# Mutations in a minibinder against a KaiB domain-containing protein

The target was a bacterial KaiB domain-containing protein.

Target sequence: MNARAPTIPGKKVPAGADTGIRLRLYVTGATSLSLRAMANIKSICVDYLHDLNPDLQIIDLYRDPSSARAKQIFAAPTLIKEFPLPSCRIIGDLSKKDRVLRSLGLPPPSPLTS

Starting binder sequence: MIIVQDEKLTEKLKEIVKSLKDSGYSFNEIIKIFEEALKNYDEDSFEASFFRALIIQALYMSAENGEPVLIVKKRQ

Backbone model:
Amino acid sequence: MNARAPTIPGKKVPAGADTGIRLRLYVTGATSLSLRAMANIKSICVDYLHDLNPDLQIIDLYRDPSSARAKQIFAAPTLIKEFPLPSCRIIGDLSKKDRVLRSLGLPPPSPLTS
Amino acid sequence: MIIVQDEKLTEKLKEIVKSLKDSGYSFNEIIKIFEEALKNYDEDSFEASFFRALIIQALYMSAENGEPVLIVKKRQ
Repeated sequence: MNARAPTIPGKKVPAGADTGIRLRLYVTGATSLSLRAMANIKSICVDYLHDLNPDLQIIDLYRDPSSARAKQIFAAPTLIKEFPLPSCRIIGDLSKKDRVLRSLGLPPPSPLTS
Repeated sequence: MIIVQDEKLTEKLKEIVKSLKDSGYSFNEIIKIFEEALKNYDEDSFEASFFRALIIQALYMSAENGEPVLIVKKRQ
């Protein structure tokens, strides 16, 4: 079950142009809180972000503390939106999905659209 | 914007980890102590958040001080 959006190997698309949304979720192992955050962001990607080509990666501080330190992660779980700018961080289990979408700077789901 | 890495919290976390190092524990052992302490608290509690932050701080100090490796419980 890969959280990464599909990409074409060997060729970089222009970052920041019209590519998708880059998300990184920092967790500390498989605690209940971390598992809920992972489930919630995966659900958000499927239900609300699939047309935005989400690039979700989950980083476990037990496996890669240096990467998390470089991003100054001091609480887990923490979701970072690296792209599109501006970047933002959301701490917690991501259970309030409307608030998560709003914090990511994304349009809320519209009941209308045809 | 705000993010809050509360500087007082970070200093307290560093002090606790350093105190255990000064007592002769390895970073592996320190992290295990915090993981065991976590079992005593609901995951939504402030105490659980505090021990998770201690684990993060210990992971960073371990990486900074030597080998940034995956910490696993191998021995007792």

All structures and mutational effects described here were computed, and none was measured by experiment.

## p.Val72Pro

The first mutant replaced Val72, a binder loop residue with no steady contact with the target. In the computational screen, p.Val72Pro was predicted to strengthen binding. Pro72 lay against target Tyr62, and the neighbouring binder Ile71 gained a contact with target Arg63. Proline restricts the backbone and may have held the loop nearer this surface. The mutant became the parent sequence, on which further mutations were made.

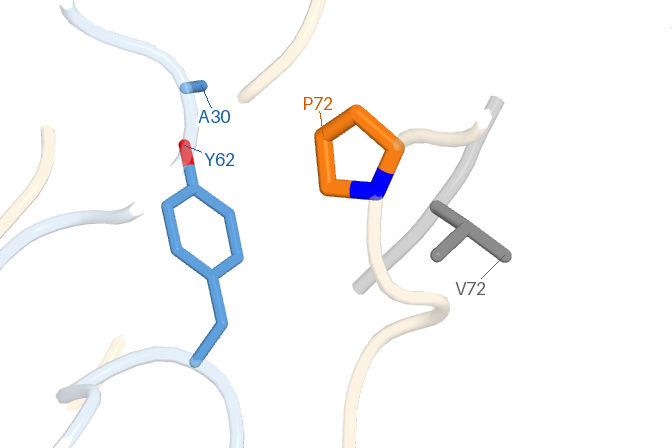
The p.Val72Pro site beside target Ala30 and Tyr62, with the old binder laid onto the new pose, the old side chain gray, the new one orange and target residues blue. The close-ups each come from a single predicted structure, whose polar contacts are dashed; the text goes by what most predictions agree on, which may be fewer bonds.

## p.Glu43Asp, p.Ile56Val, p.Tyr60Gln and p.Ala63Leu

Binder loop residue Glu43 had touched target Leu33 and formed a salt bridge with Arg36. In helix 3, Ile56 had met target Leu61 and Ala75, and Ala63 had met target Pro65. Binder Tyr60 had rested among target Leu61, Pro65, Ala68, Arg69 and Phe74, hydrogen bonding to the Ile73 backbone.

This mutant showed a large loss of predicted affinity and was set aside. It could not be placed reliably on the target. Shrinking three contacting side chains may have loosened the fit, but their effects were inseparable.

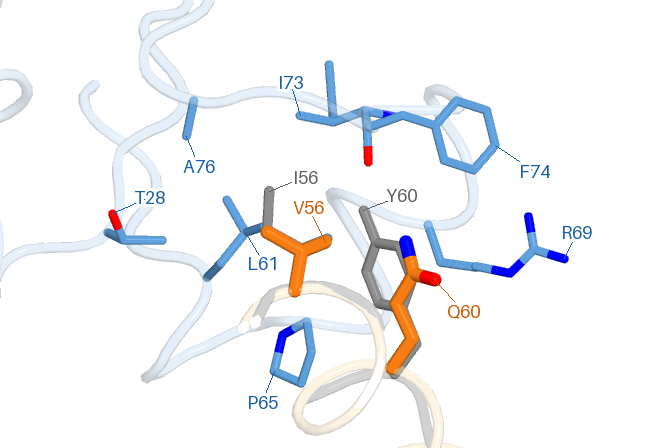
The p.Tyr60Gln and p.Ile56Val mutations, overlaid on the parent pose near target Leu61, Pro65, Arg69 and Phe74.

## p.Tyr60Glu

A single change, p.Tyr60Glu, removed the binder ring lying between target Leu61, Pro65 and Phe74. The predicted outcome was a steep decline in binding, and Tyr60 was retained. No dependable bound arrangement emerged. Glutamate probably failed to cover the nonpolar surface, and its charged carboxylate could not donate a hydrogen bond as the tyrosine hydroxyl could.

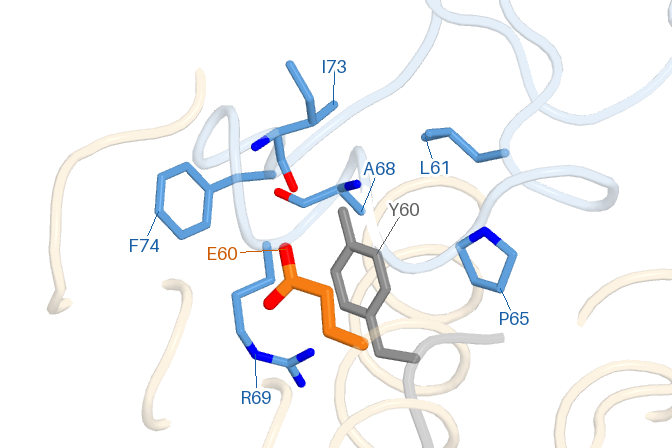
The p.Tyr60Glu site among target Leu61, Pro65, Ala68, Arg69, Ile73 and Phe74.

## p.Arg52Val, p.Ile55Tyr, p.Tyr60Asp and p.Ile71Gln

In binder helix 3, Arg52 had contacted target Leu33, Ile55 had grazed target Tyr62, and Tyr60 had filled the site beside target Pro65. Loop residue Ile71 had met target Arg63.

Relative to the parent sequence, these mutations made a far poorer predicted binder and were discarded. The modelled complex was too uncertain to reveal new contacts. Another carboxylate at position 60 was a plausible cause, although the other mutations could have contributed.

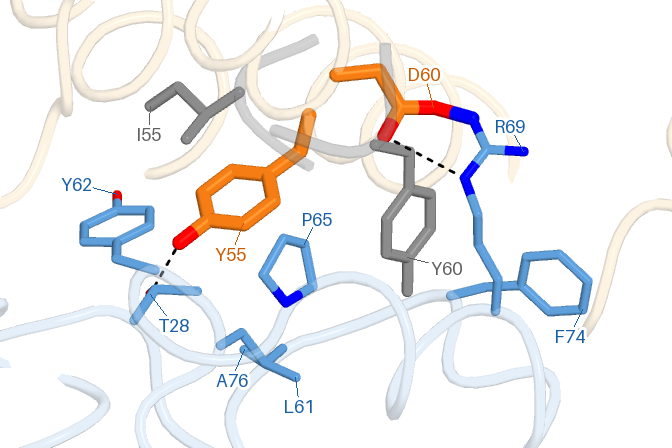
The p.Tyr60Asp and p.Ile55Tyr mutations with target Thr28, Leu61, Tyr62, Pro65 and Phe74.

## p.Ile55Arg

Binder Ile55, in helix 3, had made only glancing contact with target Tyr62. In the screen, p.Ile55Arg was predicted to strengthen binding. Arg55 formed a hydrogen bond to target Thr28, suggesting that its length and polar tip reached a partner unavailable to isoleucine. The mutation entered the parent sequence.

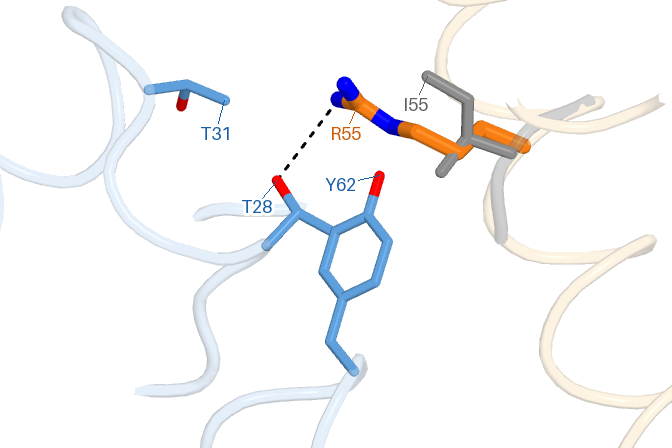
The p.Ile55Arg site with target Thr28, Thr31 and Tyr62.

## p.Gln5Pro, p.Ser62Ala, p.Ala63Glu and p.Ile71Pro

Binder loop residues Gln5 and Ile71 had touched target Phe74 and Arg63, respectively. In helix 3, Ala63 had met target Pro65, while Ser62 had no lasting partner.

The combination gave a gain in predicted affinity, and all four mutations were carried forward. Pro5 stayed on target Phe74, and Glu63 reached target Ser66 as well as Pro65. Ala62 remained out of contact, while Pro71 only brushed target Tyr62. Near the binder's amino terminus, Ile2 gained contacts with target Leu33 and Gly92, and Val4 with target Ile91. Pro5 may have steadied this segment, but no mutation could be credited individually.

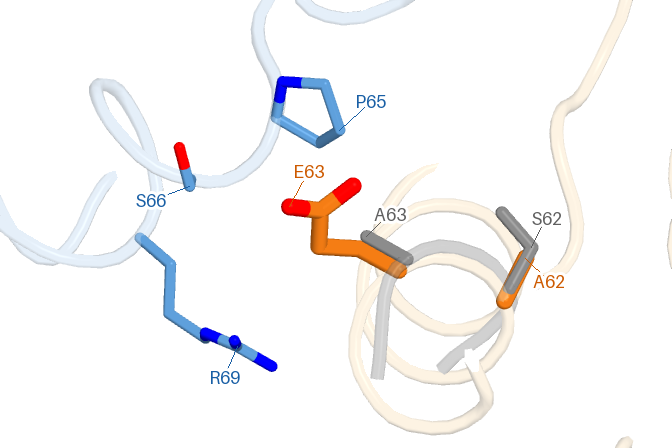
The p.Ala63Glu and p.Ser62Ala mutations with target Pro65, Ser66 and Arg69.

## p.Pro72Met

The binder was changed again at loop position 72, where proline had rested on target Tyr62. The predicted outcome of p.Pro72Met was an improvement in binding, and it joined the parent sequence. Met72 kept that contact and extended to target Gly29 and Thr31. Since a flexible residue had surpassed proline, reaching the target probably mattered more here than backbone rigidity.

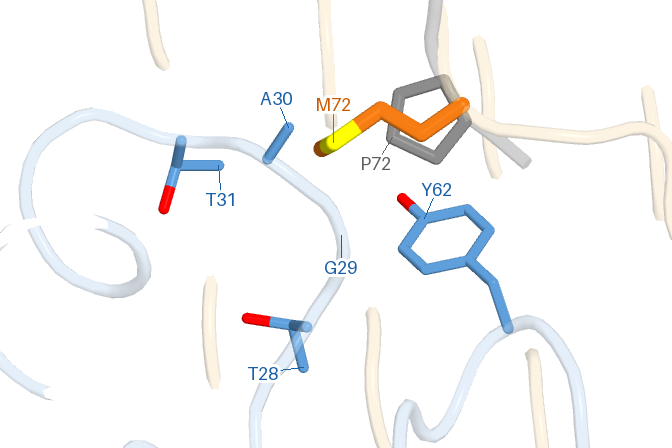
The p.Pro72Met site beside target Gly29, Thr31 and Tyr62.

## p.Ile31Val, p.Arg55Ile, p.Pro71Thr and p.Met72Leu

All four binder residues had touched target Tyr62: Ile31 from helix 2, Arg55 from helix 3, and Met72 and, faintly, Pro71 from the loop. Arg55 had also bonded to target Thr28, and Met72 had reached target Gly29 and Thr31.

Compared with the parent sequence, the mutant was a poorer predicted binder and was dropped. Val31 and Ile55 still met target Tyr62, but the hydrogen bond was gone, and neither Thr71 nor Leu72 held a contact. These losses probably undid earlier gains, with branched leucine apparently a poor substitute for methionine.

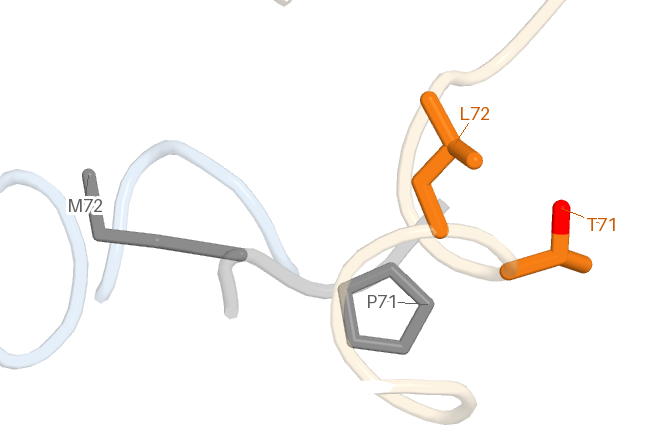
The p.Met72Leu and p.Pro71Thr mutations, with the old binder laid onto the new pose and no target residue near enough to draw.

## p.Glu43Asp

Binder Glu43 had lain against target Leu33 while pairing with Arg36. On its own, p.Glu43Asp was predicted to weaken binding, so glutamate stayed. Asp43 exchanged both interactions for a hydrogen bond to target Ser32, and binder Ile56 lost a contact with target Thr28 that had appeared with p.Pro72Met. The charge was conserved, but a side chain one methylene shorter apparently could not span the salt bridge.

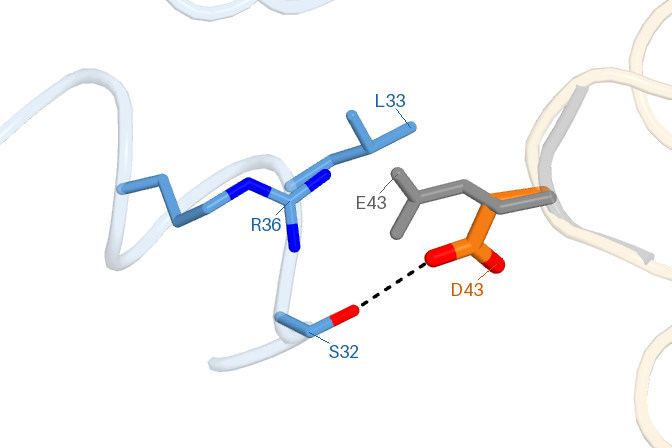
The p.Glu43Asp site with target Ser32, Leu33 and Arg36.

## p.Ile56Phe, p.Tyr60Val, p.Arg75Lys and p.Gln76Phe

Binder Ile56 had contacted target Thr28, Leu61 and Ala75. Tyr60 had occupied its usual site, by now bonding to the backbones of target Arg69 and Ile73. In the binder's tail, Arg75 had skimmed target Ala30, and Gln76 had no stable contact.

The mutant showed a large loss of predicted affinity and was not kept. Its position on the target was unresolved. Valine lacked tyrosine's ring and hydroxyl, and phenylalanine may have crowded position 56, though neither effect was isolated.

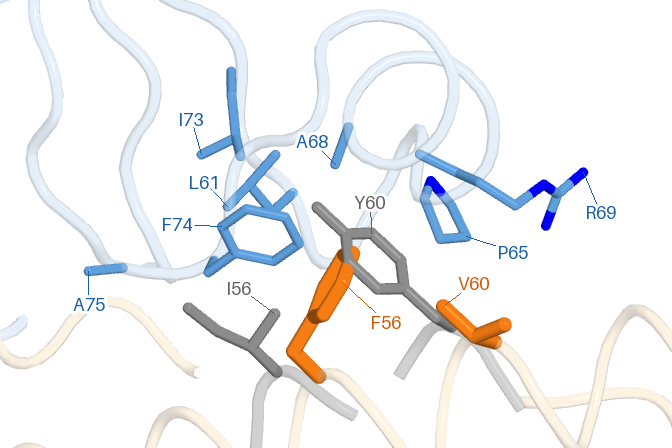
The p.Ile56Phe and p.Tyr60Val mutations among target Leu61, Pro65, Arg69, Ile73 and Ala75.

## p.Ala53Leu

The next change, p.Ala53Leu, enlarged a binder helix 3 residue that had no persistent target contact. The predicted outcome was a sharp decline in binding, and alanine was retained. Leu53 only grazed target Phe74 and Ala75, while binder Ile2 lost target Leu33. The extra bulk may have disturbed the seating of the binder's amino-terminal segment.

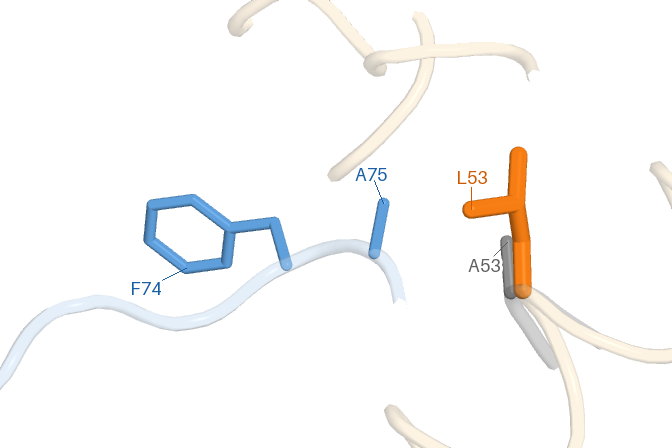
The p.Ala53Leu site near target Phe74 and Ala75.

## p.Glu43Leu, p.Arg55Met, p.Leu59Trp and p.Met72Val

Binder Glu43 and Arg55 had supplied polar links to target Arg36 and Thr28. Leu59, in helix 3, had lain on target Leu61 and Tyr62, and Met72 on target Gly29, Thr31 and Tyr62.

Relative to the parent sequence, this mutant was a much poorer predicted binder and was abandoned. No trustworthy complex was obtained. Removal of both polar links, crowding by tryptophan and shorter reach at position 72 were all possible causes.

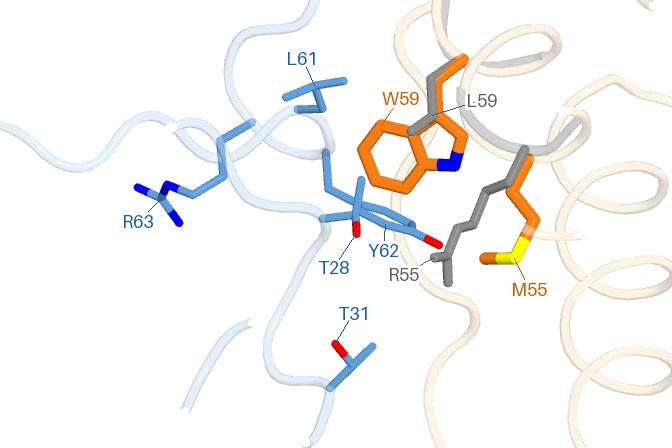
The p.Leu59Trp and p.Arg55Met mutations, overlaid on the parent pose near target Thr28, Leu61 and Tyr62.

## p.Thr10Ile

Thr10, in binder helix 1, had made no sustained contact with the target. In the screen, p.Thr10Ile was predicted to weaken binding greatly, and it was rejected. Ile10 reached target Phe74, and binder Val69 met target Tyr62. Binder Tyr60 and Glu63 gained hydrogen bonds to the target's Ala68 backbone and Ser66, respectively. However, binder Ile2 lost target Leu33 and Gly92. That loss echoed p.Ala53Leu and may have outweighed the gains, although the contacts did not readily explain so large a decline.

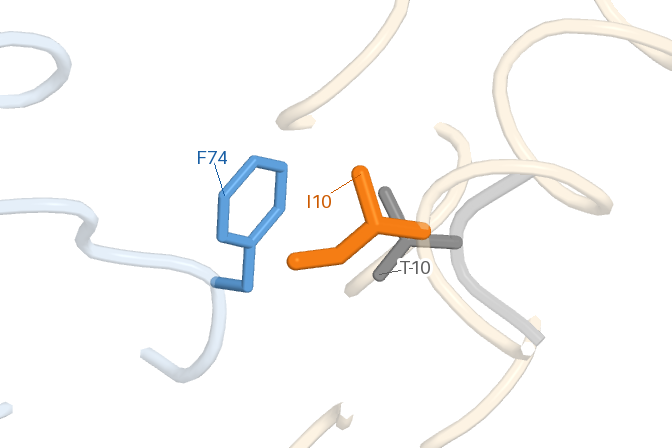
The p.Thr10Ile site beside target Phe74.

## p.Lys73Arg

Binder loop residue Lys73 had no regular partner on the target. The p.Lys73Arg mutant showed roughly equal predicted affinity, and the parent sequence stood. Arg73 likewise stayed out of contact, as might be expected when one cation replaced another away from the interface. An added hydrogen bond from binder Tyr60 to the target's Ala68 backbone brought no evident benefit.

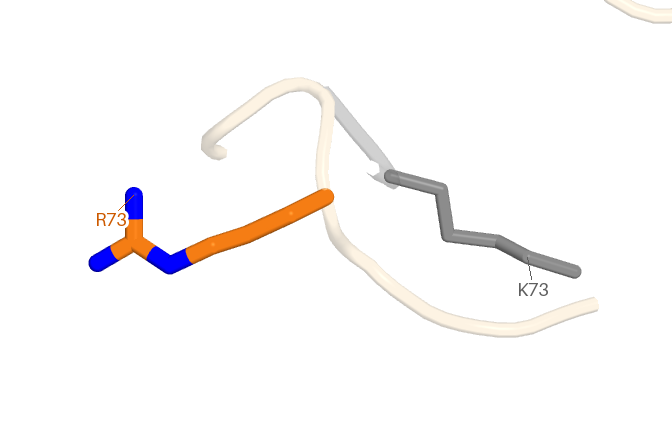
The p.Lys73Arg site, with no target residue close enough to draw.

## p.Ile3Tyr

The change p.Ile3Tyr affected a binder loop residue that had lightly touched target Ala75. The predicted outcome was a decline in binding, so isoleucine remained. Tyr3 made the same marginal contact, while binder Ile56 lost target Thr28. The larger ring may have shifted the fit without adding useful packing.

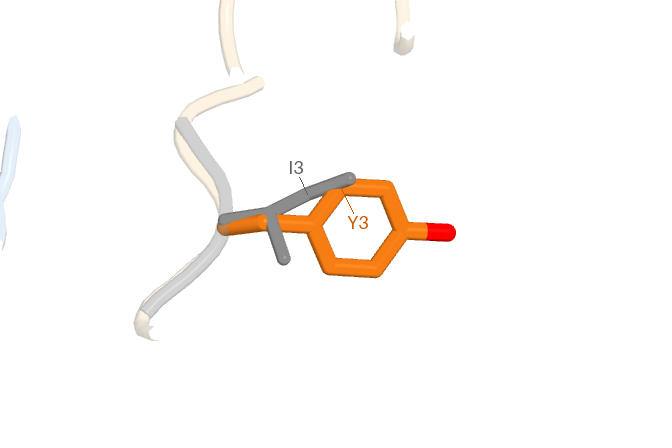
The p.Ile3Tyr site, with no target residue within drawing range.

## p.Ile2Trp, p.Ile31Phe, p.Glu43Tyr and p.Val69Met

Binder Ile2 had nestled against target Leu33, Ile91 and Gly92, and Glu43 had engaged target Leu33 and Arg36. Binder Ile31 and, marginally, loop residue Val69 had touched target Tyr62.

Against the parent sequence, these mutations made a far poorer predicted binder and were not adopted. No convincing binding geometry was found. Larger side chains may have overfilled their sites, and tyrosine could not preserve the salt bridge.

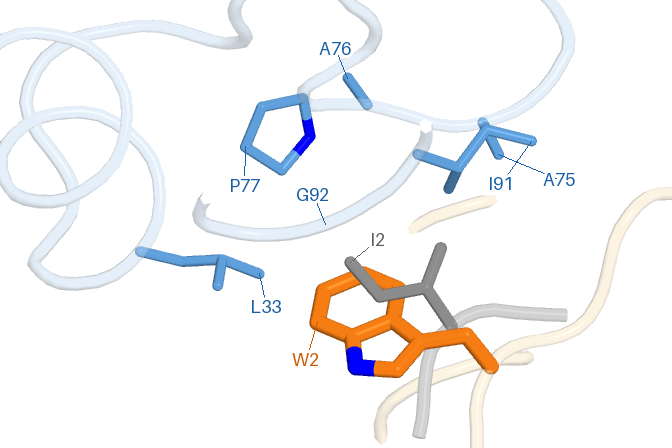
The p.Ile2Trp mutation, overlaid on the parent pose near target Leu33, Pro77, Ile91 and Gly92.

## p.Ile2Leu, p.Glu35Leu, p.Arg52Met and p.Glu63Arg

Binder Ile2 and Arg52 had both contacted target Leu33. Glu35, in helix 2, had hydrogen bonded to target Tyr62, and Glu63 had rested on target Pro65 and Ser66.

Together, the mutations were predicted to weaken binding severely, and the parent sequence was kept. New contacts could not be assigned with confidence. Leu35 could not maintain the hydrogen bond, and binder Arg63 may have been repelled by target Arg69, but the cause remained uncertain.

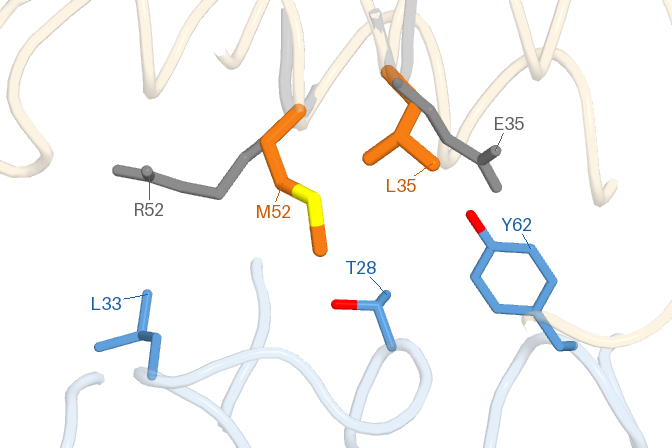
The p.Arg52Met and p.Glu35Leu mutations, overlaid on the parent pose near target Thr28, Leu33 and Tyr62.

## The resulting binder

The best design carried p.Gln5Pro, p.Ile55Arg, p.Ser62Ala, p.Ala63Glu, p.Ile71Pro and p.Val72Met. It was predicted to bind far better than the starting design, through a confidently modelled interface.

Final binder sequence: MIIVPDEKLTEKLKEIVKSLKDSGYSFNEIIKIFEEALKNYDEDSFEASFFRALRIQALYMAEENGEPVLPMKKRQ

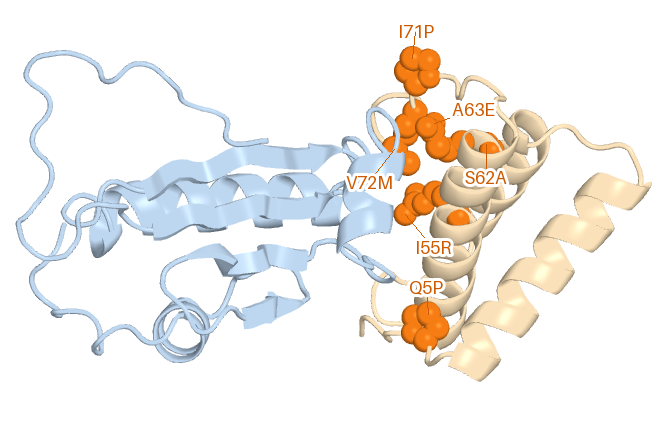
The whole final complex, with the target pale blue, the binder pale orange and side chains that differ from the start as orange spheres.

The predictions favored an interface centred on binder helix 3. Tyr60 supplied an aromatic ring beside target Leu61 and Pro65 and hydrogen bonds to the target backbone. Aliphatic Ile56 and Leu59 also covered target Leu61, long polar Arg55 reached target Thr28, and Glu64, which was never varied, paired with target Arg69.

Around target Tyr62, the favored binder offered nonpolar Ile31 and Leu59, a hydrogen bond from Glu35 and the unbranched reach of Met72. Around target Leu33, it offered Ile2, Arg52 and Glu43, the last long enough to pair with target Arg36. Binder Pro5 and Glu63 added contacts with target Phe74 and Ser66, respectively.

The predictions disfavored shortening binder Glu43 and adding bulk at positions 3, 10 or 53, where larger residues came with the loss of contacts elsewhere. Every mutant lacking Tyr60 was predicted to bind far more weakly.